Q: What surface does this 72-residue minibinder cover on its target, a MarR family transcriptional regulator from Methanobrevibacter?

A: A mostly helical patch and its adjoining loops. Structures and binding effects here are predicted, not measured, and may be mistaken.

Q: Here is the target: MIFLTGYGGVIIKFEKVVESHTYDRFGEILYILHKNNRKYLNDSLAEHDLNLLQAMCMLILLGKETCTQKELTEFLFLTKSGVTKAITKLEKDGYISKEKSPSDSRQYVLRLTKKGMEMIPTLIEINNRWEEEVGLNDLDDEFFEKLKTLAYNAIELNEKNQ

And the starting binder: EVSEMFKALKEVAKYAKETLKKDPNGREEVREYAEEKFKEHGDVAVKIFDALIKSGNPRALSSFLYFLLKSS

Computed backbone of the complex, before any changes:
Amino acid sequence: MIFLTGYGGVIIKFEKVVESHTYDRFGEILYILHKNNRKYLNDSLAEHDLNLLQAMCMLILLGKETCTQKELTEFLFLTKSGVTKAITKLEKDGYISKEKSPSDSRQYVLRLTKKGMEMIPTLIEINNRWEEEVGLNDLDDEFFEKLKTLAYNAIELNEKNQ
Amino acid sequence: EVSEMFKALKEVAKYAKETLKKDPNGREEVREYAEEKFKEHGDVAVKIFDALIKSGNPRALSSFLYFLLKSS
């Protein structure tokens, strides 16, 4: 049983709370999906002493042979301090190696270690499990193409306003 | 060693893309090619690719292949 009473009433049970949400608005649906996706992934990763940002860093490094810390920060659209903290933890735990860049001593060149590579299947499986459990695998290609179109339009709209 | 594993992953990714484009049912051919290409790297690379192939999301493999091939 989940309580929402701090802000407007007595909550009788979880199904009632879900029914009271207005799922007519696209933004509310996105918020619910994003919040719960992030929670599930972080909870699952915590069993491996990892968080979502750390896992995302490792997955990006899987796609690259090497990556600077600056490139990683830009790819994730995050603050430098958050990425620095994640990289430091991943190096201490042996998932990545880092060395100062020969061309810019203020930057590090990053790569996965063997231990980092060995964790990758688990990261992929955690995401696969979430997608299956929420029913994403039952959706057709047309659904995803329409979503991608909306995402591209949203990016383009924001770029016009800059 | 890790560098050689990355090269093998990209090679298998290219093979998978071409094979599945010609025959969407060619997953067994891709798996066999991957096992041959990964045999010197232990089972980590095989496990990575197997997790992507066995995903119930048909776009997981193509998204990963795009990411791998774009980053080089």

In the first trial, is Glu1Gln+Val2Ile an upgrade?

A: No, a predicted sidegrade. Removing a charge and adding a methyl group at the binder's N-terminus leaves it, as before, without a reliable docking position. The starting design remains the current lead.

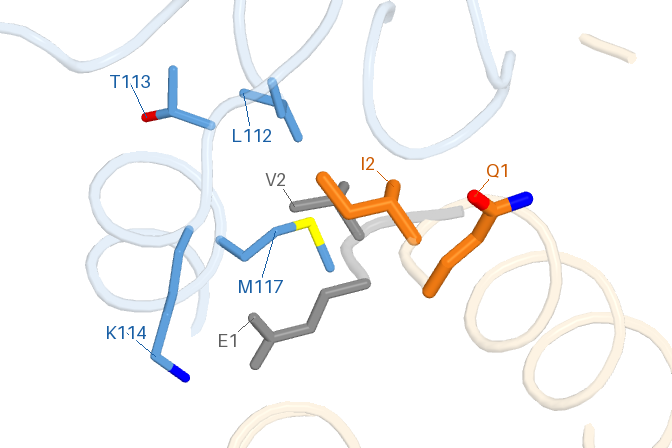
Glu1Gln+Val2Ile near target Leu112, Lys114 and Met117, with old side chains gray, new ones orange and target residues blue. Throughout, dashed lines are the polar contacts of just the one model drawn; the text counts only contacts that most of the models share.

Q: Should Arg59Met be avoided?

A: Not necessarily; it's predicted to be neutral. A charged loop residue turns hydrophobic, but neither version docks convincingly.

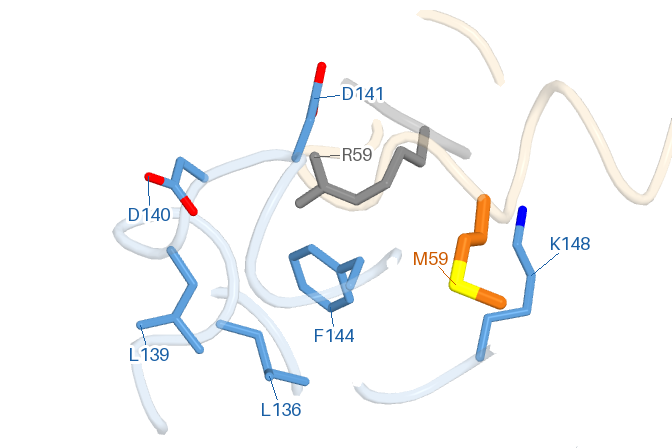
Arg59Met near target Leu139, Asp141 and Phe144.

Q: Is Leu68Tyr positive, negative or null for affinity?

A: Null, by prediction. Helix 4 gains an aromatic ring with a hydroxyl, yet the binder's placement stays too uncertain to assign contacts.

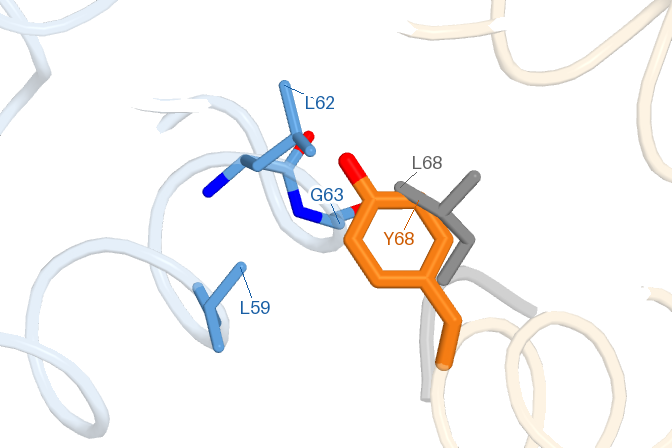
Leu68Tyr near target Leu62 and Gly63, with the old binder overlaid on the new pose.

Q: Does Glu35Tyr+Leu52Met weaken binding?

A: No, it's predicted to strengthen it, and this becomes the current lead. The binder now has a defined pose, with Met52 in helix 3 against target Ile124. Tyr35 in helix 2 makes no consistent contact, though either change could be responsible.

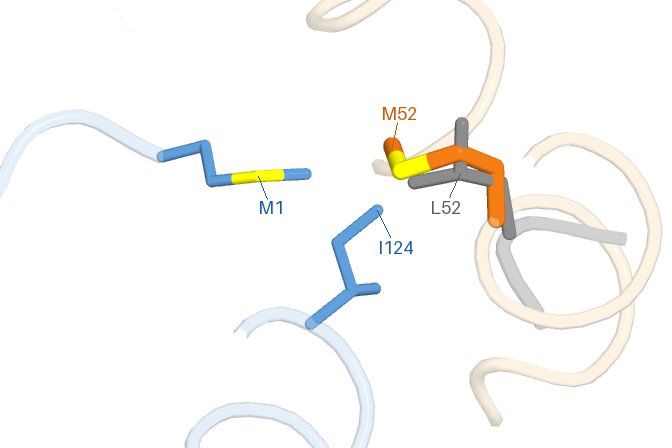
Leu52Met near target Met1 and Ile124.

Q: Is Ser3Asn+Lys47Ile an upgrade?

A: No, a large predicted downgrade. In the current lead, Ser3 in helix 1 grazes target Glu65, and Lys47 in helix 3 rests on target Pro121. With both replaced, reliable docking disappears.

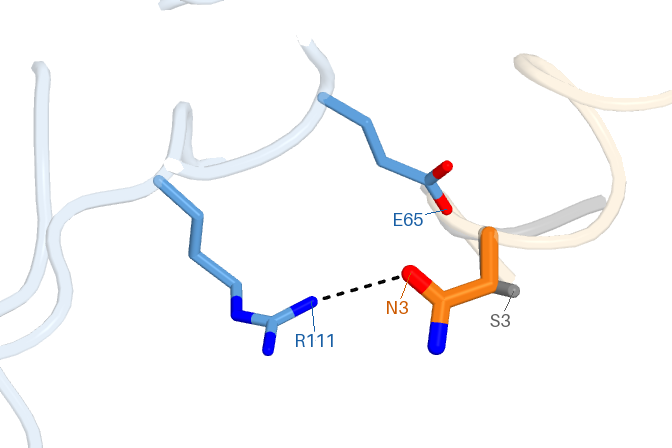
Ser3Asn near target Glu65 and Arg111.

Q: Should Ala60Leu be avoided?

A: Yes, predicted binding drops. Alanine here in helix 4 has no lasting contact, while leucine just reaches target Ile124 and Asn128. That doesn't explain the loss.

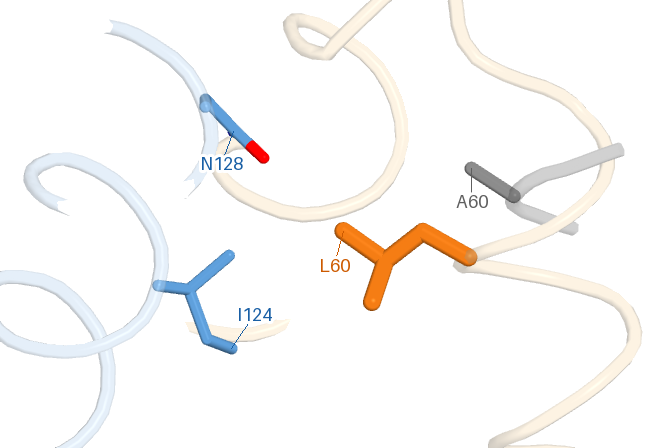
Ala60Leu near target Ile124 and Asn128.

Q: How does Met52Leu+Ser55Arg rate for affinity?

A: Negative, in the predictions. Leu52 still meets target Ile124. Loop residue 55 goes from brushing target Asn128 and Glu131 to a salt bridge with Glu131, while binder Arg59 and Leu68 gain contacts with target Asp141 and Gly63, respectively. Perhaps losing methionine's flexible fit outweighs these gains, but neither change is tried alone.

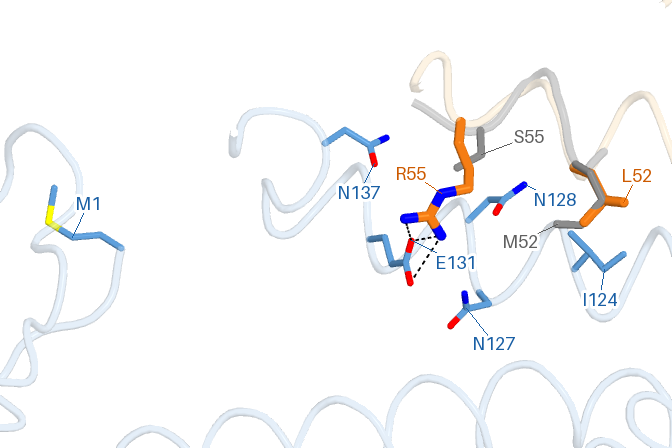
Met52Leu+Ser55Arg near target Ile124, Asn128 and Glu131.

Q: Does Phe6Ile make a weaker binder?

A: No, a stronger one as modelled, and it becomes the current lead. This helix 1 position trades target Leu62 for Met117 while keeping Glu65. Binder Val2 now meets target Leu112, Ser3 hydrogen-bonds to target Glu65, and Lys10 to the backbone of target Gly63, although binder Phe67 leaves that glycine. The smaller side chain may let helix 1 settle closer.

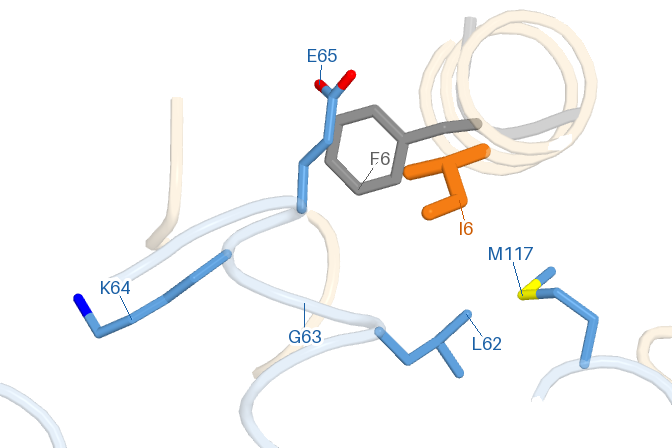
Phe6Ile near target Leu62, Glu65 and Met117.

Q: Is Ile48Phe+Gly56Asp an upgrade?

A: No, a computed downgrade. Phe48 in helix 3 adds target Met117 to isoleucine's partners, Ile120 and Pro121, while loop position 56 loses its faint touch on target Asn137. Binder Asn57 gains a hydrogen bond to target Asn128, but Val2 leaves target Leu112 and Arg59 loses its hydrogen bond to the backbone of target Leu139. The binder may be shifting at both edges.

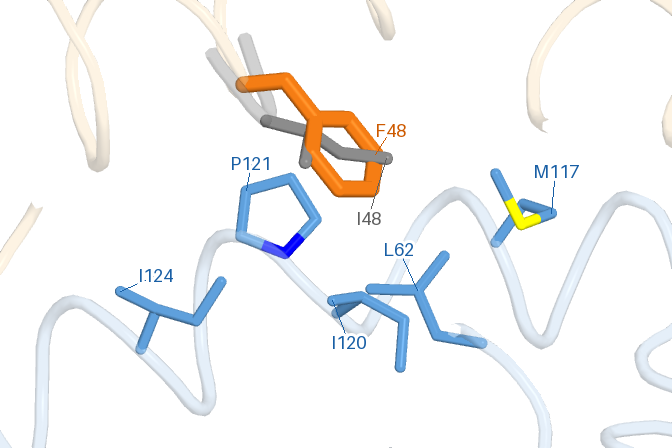
Ile48Phe near target Met117, Ile120 and Pro121.

Q: Is Ser71Thr one to avoid?

A: Not necessarily; it's computed to be neutral, so the current lead stands. Serine in the binder's tail contacts target Gly63 and Lys64, whereas threonine keeps only Gly63. Binder Arg59 also loses its bond to target Leu139, apparently at little cost.

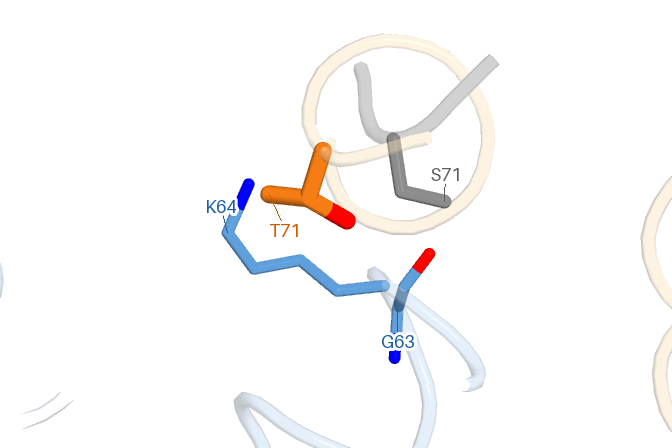
Ser71Thr near target Gly63 and Lys64.

Q: Positive, negative or null for Lys47Phe?

A: Negative for predicted affinity. Both side chains lie on target Pro121, so the ring finds no new partner. The bond from binder Arg59 to target Leu139 goes, but Ser71Thr tolerates that, leaving the cause unclear.

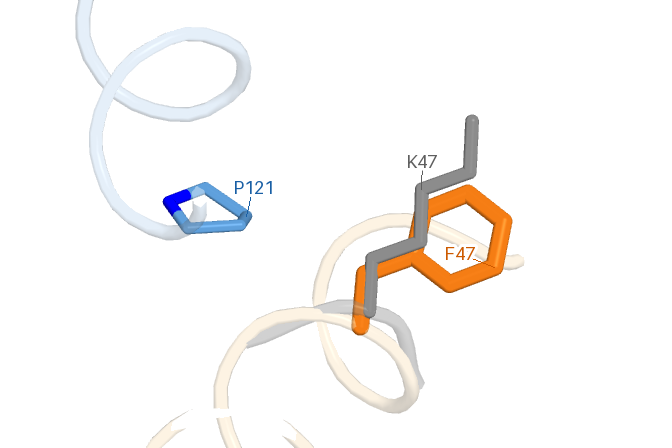
Lys47Phe near target Pro121.

Q: Does Ala60Leu+Phe64Lys weaken binding?

A: No, predicted binding is about unchanged, and the pair isn't kept. Where Ala60 skims target Asn128 and Glu131, leucine nestles against target Glu131, Leu136, Asn137 and Phe144. Position 64, also in helix 4, exchanges packing on target Ile124 for a hydrogen bond to Asn128 and a salt bridge with Glu131. Binder Asn57 gains bonds to the target backbone at Leu136 and Leu139 as binder Arg59 loses its own. Gains and losses may cancel.

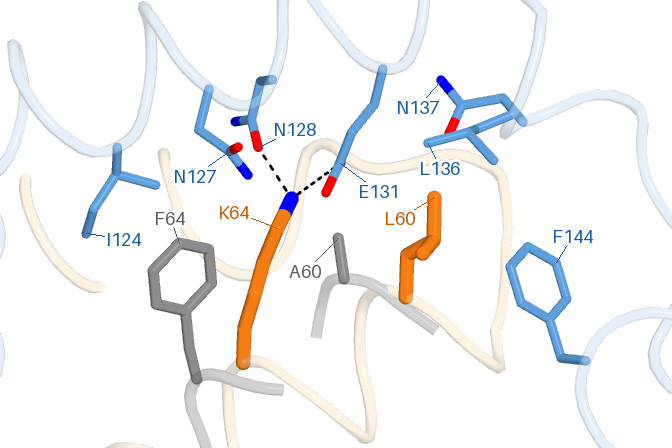
Ala60Leu+Phe64Lys near target Ile124, Asn128, Glu131 and Leu136.

Q: Is Ser55Gln an upgrade?

A: No, more of a sidegrade in the predictions. Serine lightly touches target Asn128, Glu131 and Asn137, and glutamine holds none steadily, suggesting those touches contribute little.

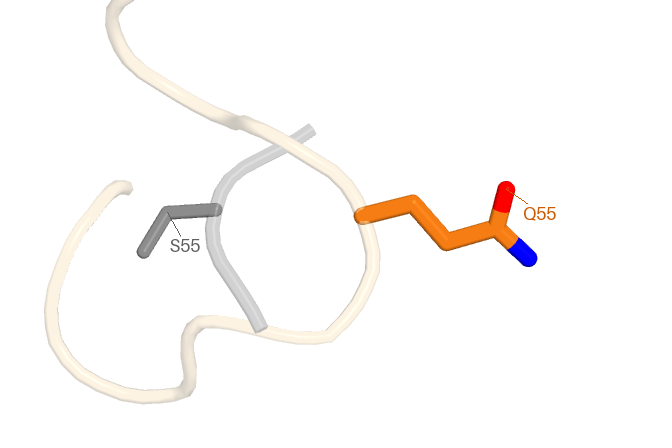
Ser55Gln, with the old binder overlaid on the new pose.

Q: Should Val2Met be avoided?

A: Yes, predicted binding drops sharply. Valine at the start of helix 1 sits against target Leu112, Thr113, Lys114 and Met117. Methionine loses Leu112 and Thr113, and binder Ile6 comes off target Met117. The longer chain may push the helix away.

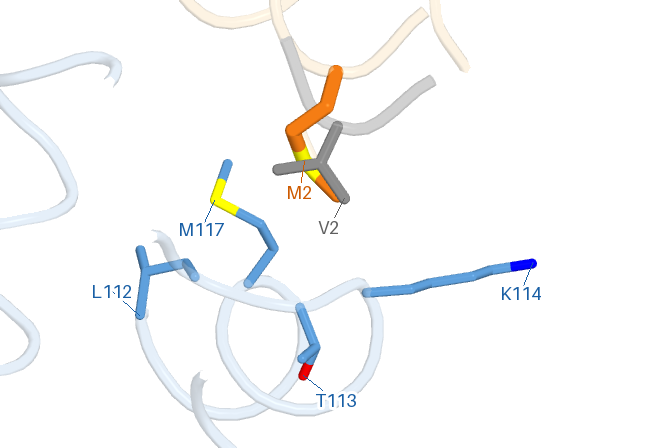
Val2Met near target Leu112, Thr113, Lys114 and Met117.

Q: How does Ile48Leu+Ala60Ile rate?

A: Strongly negative, as computed. Ile48's packing on target Ile120 and Pro121, and Ala60's light contacts with target Asn128 and Glu131, give way to an uncertain placement. Altered branching at 48, bulk at 60, or both could be the cause.

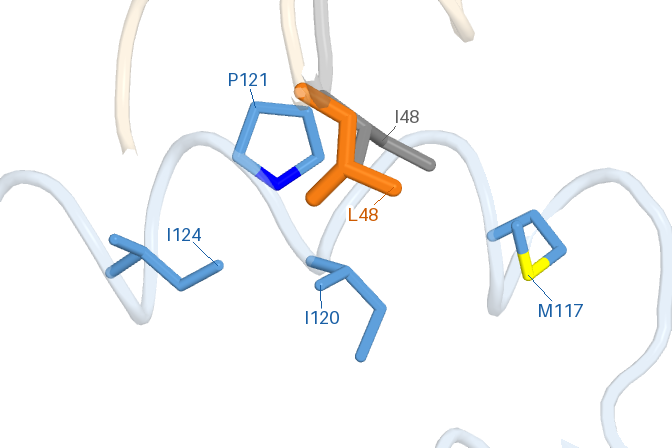
Ile48Leu near target Met117, Ile120 and Pro121.

Q: Does Arg59Tyr make a weaker binder?

A: Yes, weaker by prediction. Arginine forms a salt bridge with target Asp141, bonds to the backbone of target Leu139 and leans on target Phe144. Tyrosine contacts Asp141 and Phe144 and bonds to Asp141's backbone instead, but it is uncharged, so the missing salt bridge probably matters in this pose.

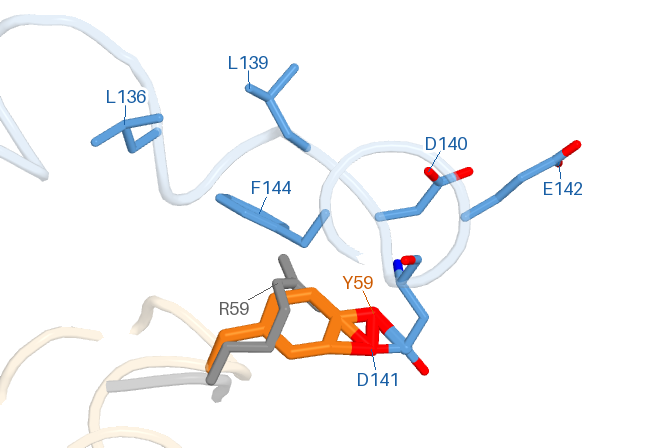
Arg59Tyr near target Leu139, Asp141 and Phe144.

Q: Is Ile48Ala+Ala51Val an upgrade?

A: No, a steep predicted downgrade, with no dependable pose left. Ile48 covers target Ile120 and Pro121, while Ala51, a turn along helix 3, touches target Ile124 and hydrogen-bonds through its backbone to target Asn128. Shrinking the first may leave a gap, and enlarging the second may crowd a close approach.

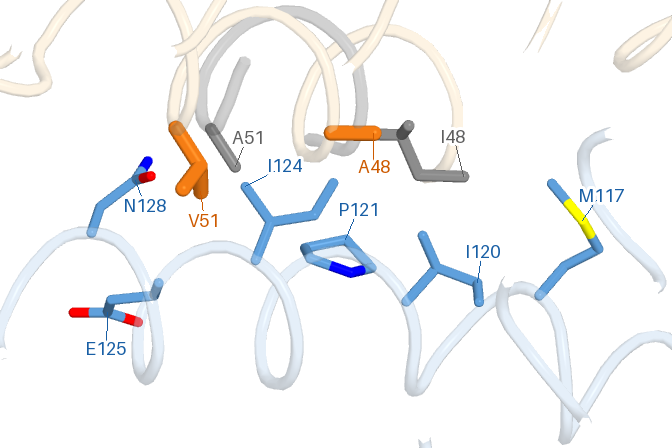
Ile48Ala+Ala51Val near target Ile120, Pro121, Ile124 and Asn128.

Q: Should Met5Gln+Leu68Phe be avoided?

A: No, it greatly boosts predicted binding and becomes the current lead. Position 5 in helix 1 eases from packing against target Met117 to grazing it, while Phe68 keeps leucine's partner, target Leu62. Binder Ile48 now also reaches target Leu62 and Met117, and Phe67 regains target Gly63. The hydrophobic center seems to fit more snugly, though neither change can be credited alone.

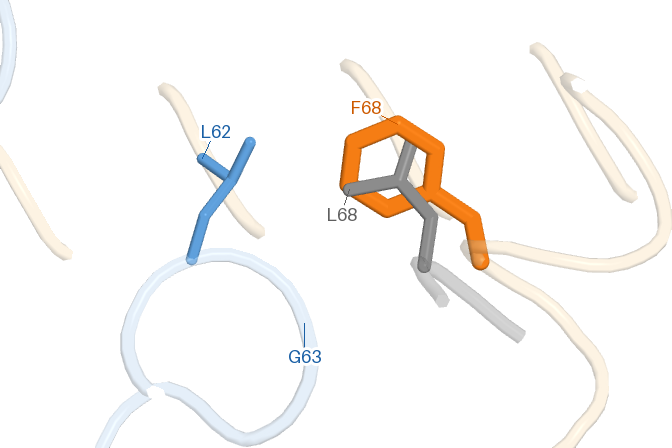
Leu68Phe near target Leu62 and Gly63.

Q: Is Leu9Ile positive, negative or null?

A: Strongly negative for predicted affinity. This helix 1 residue merely swaps a glancing contact with target Leu62 for one with Met117, which hardly explains the drop. Isoleucine's branching near the backbone might disturb the binder's own packing.

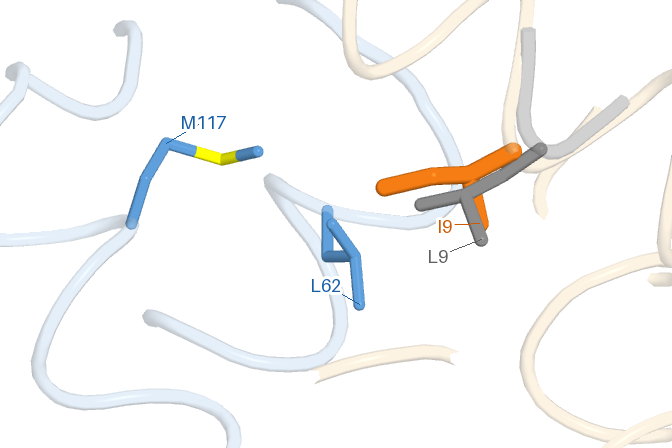
Leu9Ile near target Leu62 and Met117.

Q: Which design is best overall?

A: The one carrying Met5Gln+Phe6Ile+Glu35Tyr+Leu52Met+Leu68Phe, predicted to bind far better than the start: EVSEQIKALKEVAKYAKETLKKDPNGREEVREYAYEKFKEHGDVAVKIFDAMIKSGNPRALSSFLYFFLKSS

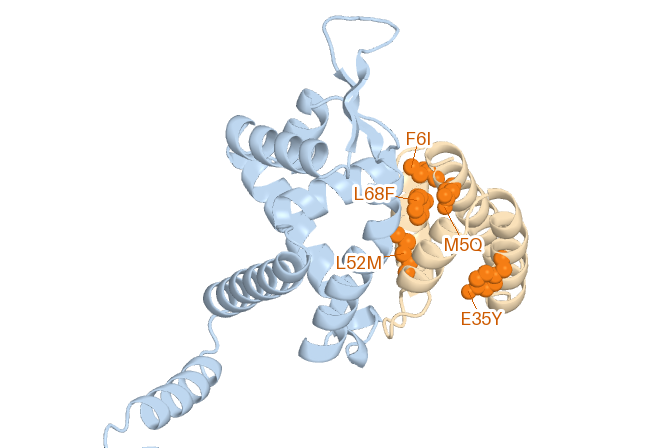
The final complex, target pale blue and binder pale orange, with side chains that differ from the start as orange spheres.

Q: What does this target want from a binder?

A: The predictions favor closely fitted hydrophobic side chains over target Leu62, Met117, Ile120, Pro121 and Ile124. On the binder, that means branched Val2, Ile6 and Ile48, small Ala51, flexible Met52, and aromatic Phe67 and Phe68, supported by Val44 and Lys47. Around that center they favor polar partners: Ser3 for target Glu65, Lys10 for the backbone of target Gly63, and positively charged Arg59 for target Asp141.

They disfavor methionine at binder position 2, isoleucine at 9, phenylalanine at 47, tyrosine at 59 and leucine at 60 on its own. Every replacement of Ile48 also fares worse, though always alongside another change. New salt bridges to target Glu131 bring no net predicted gain in the pairs tried, so preserving the central fit appears more useful than adding contacts at the rim.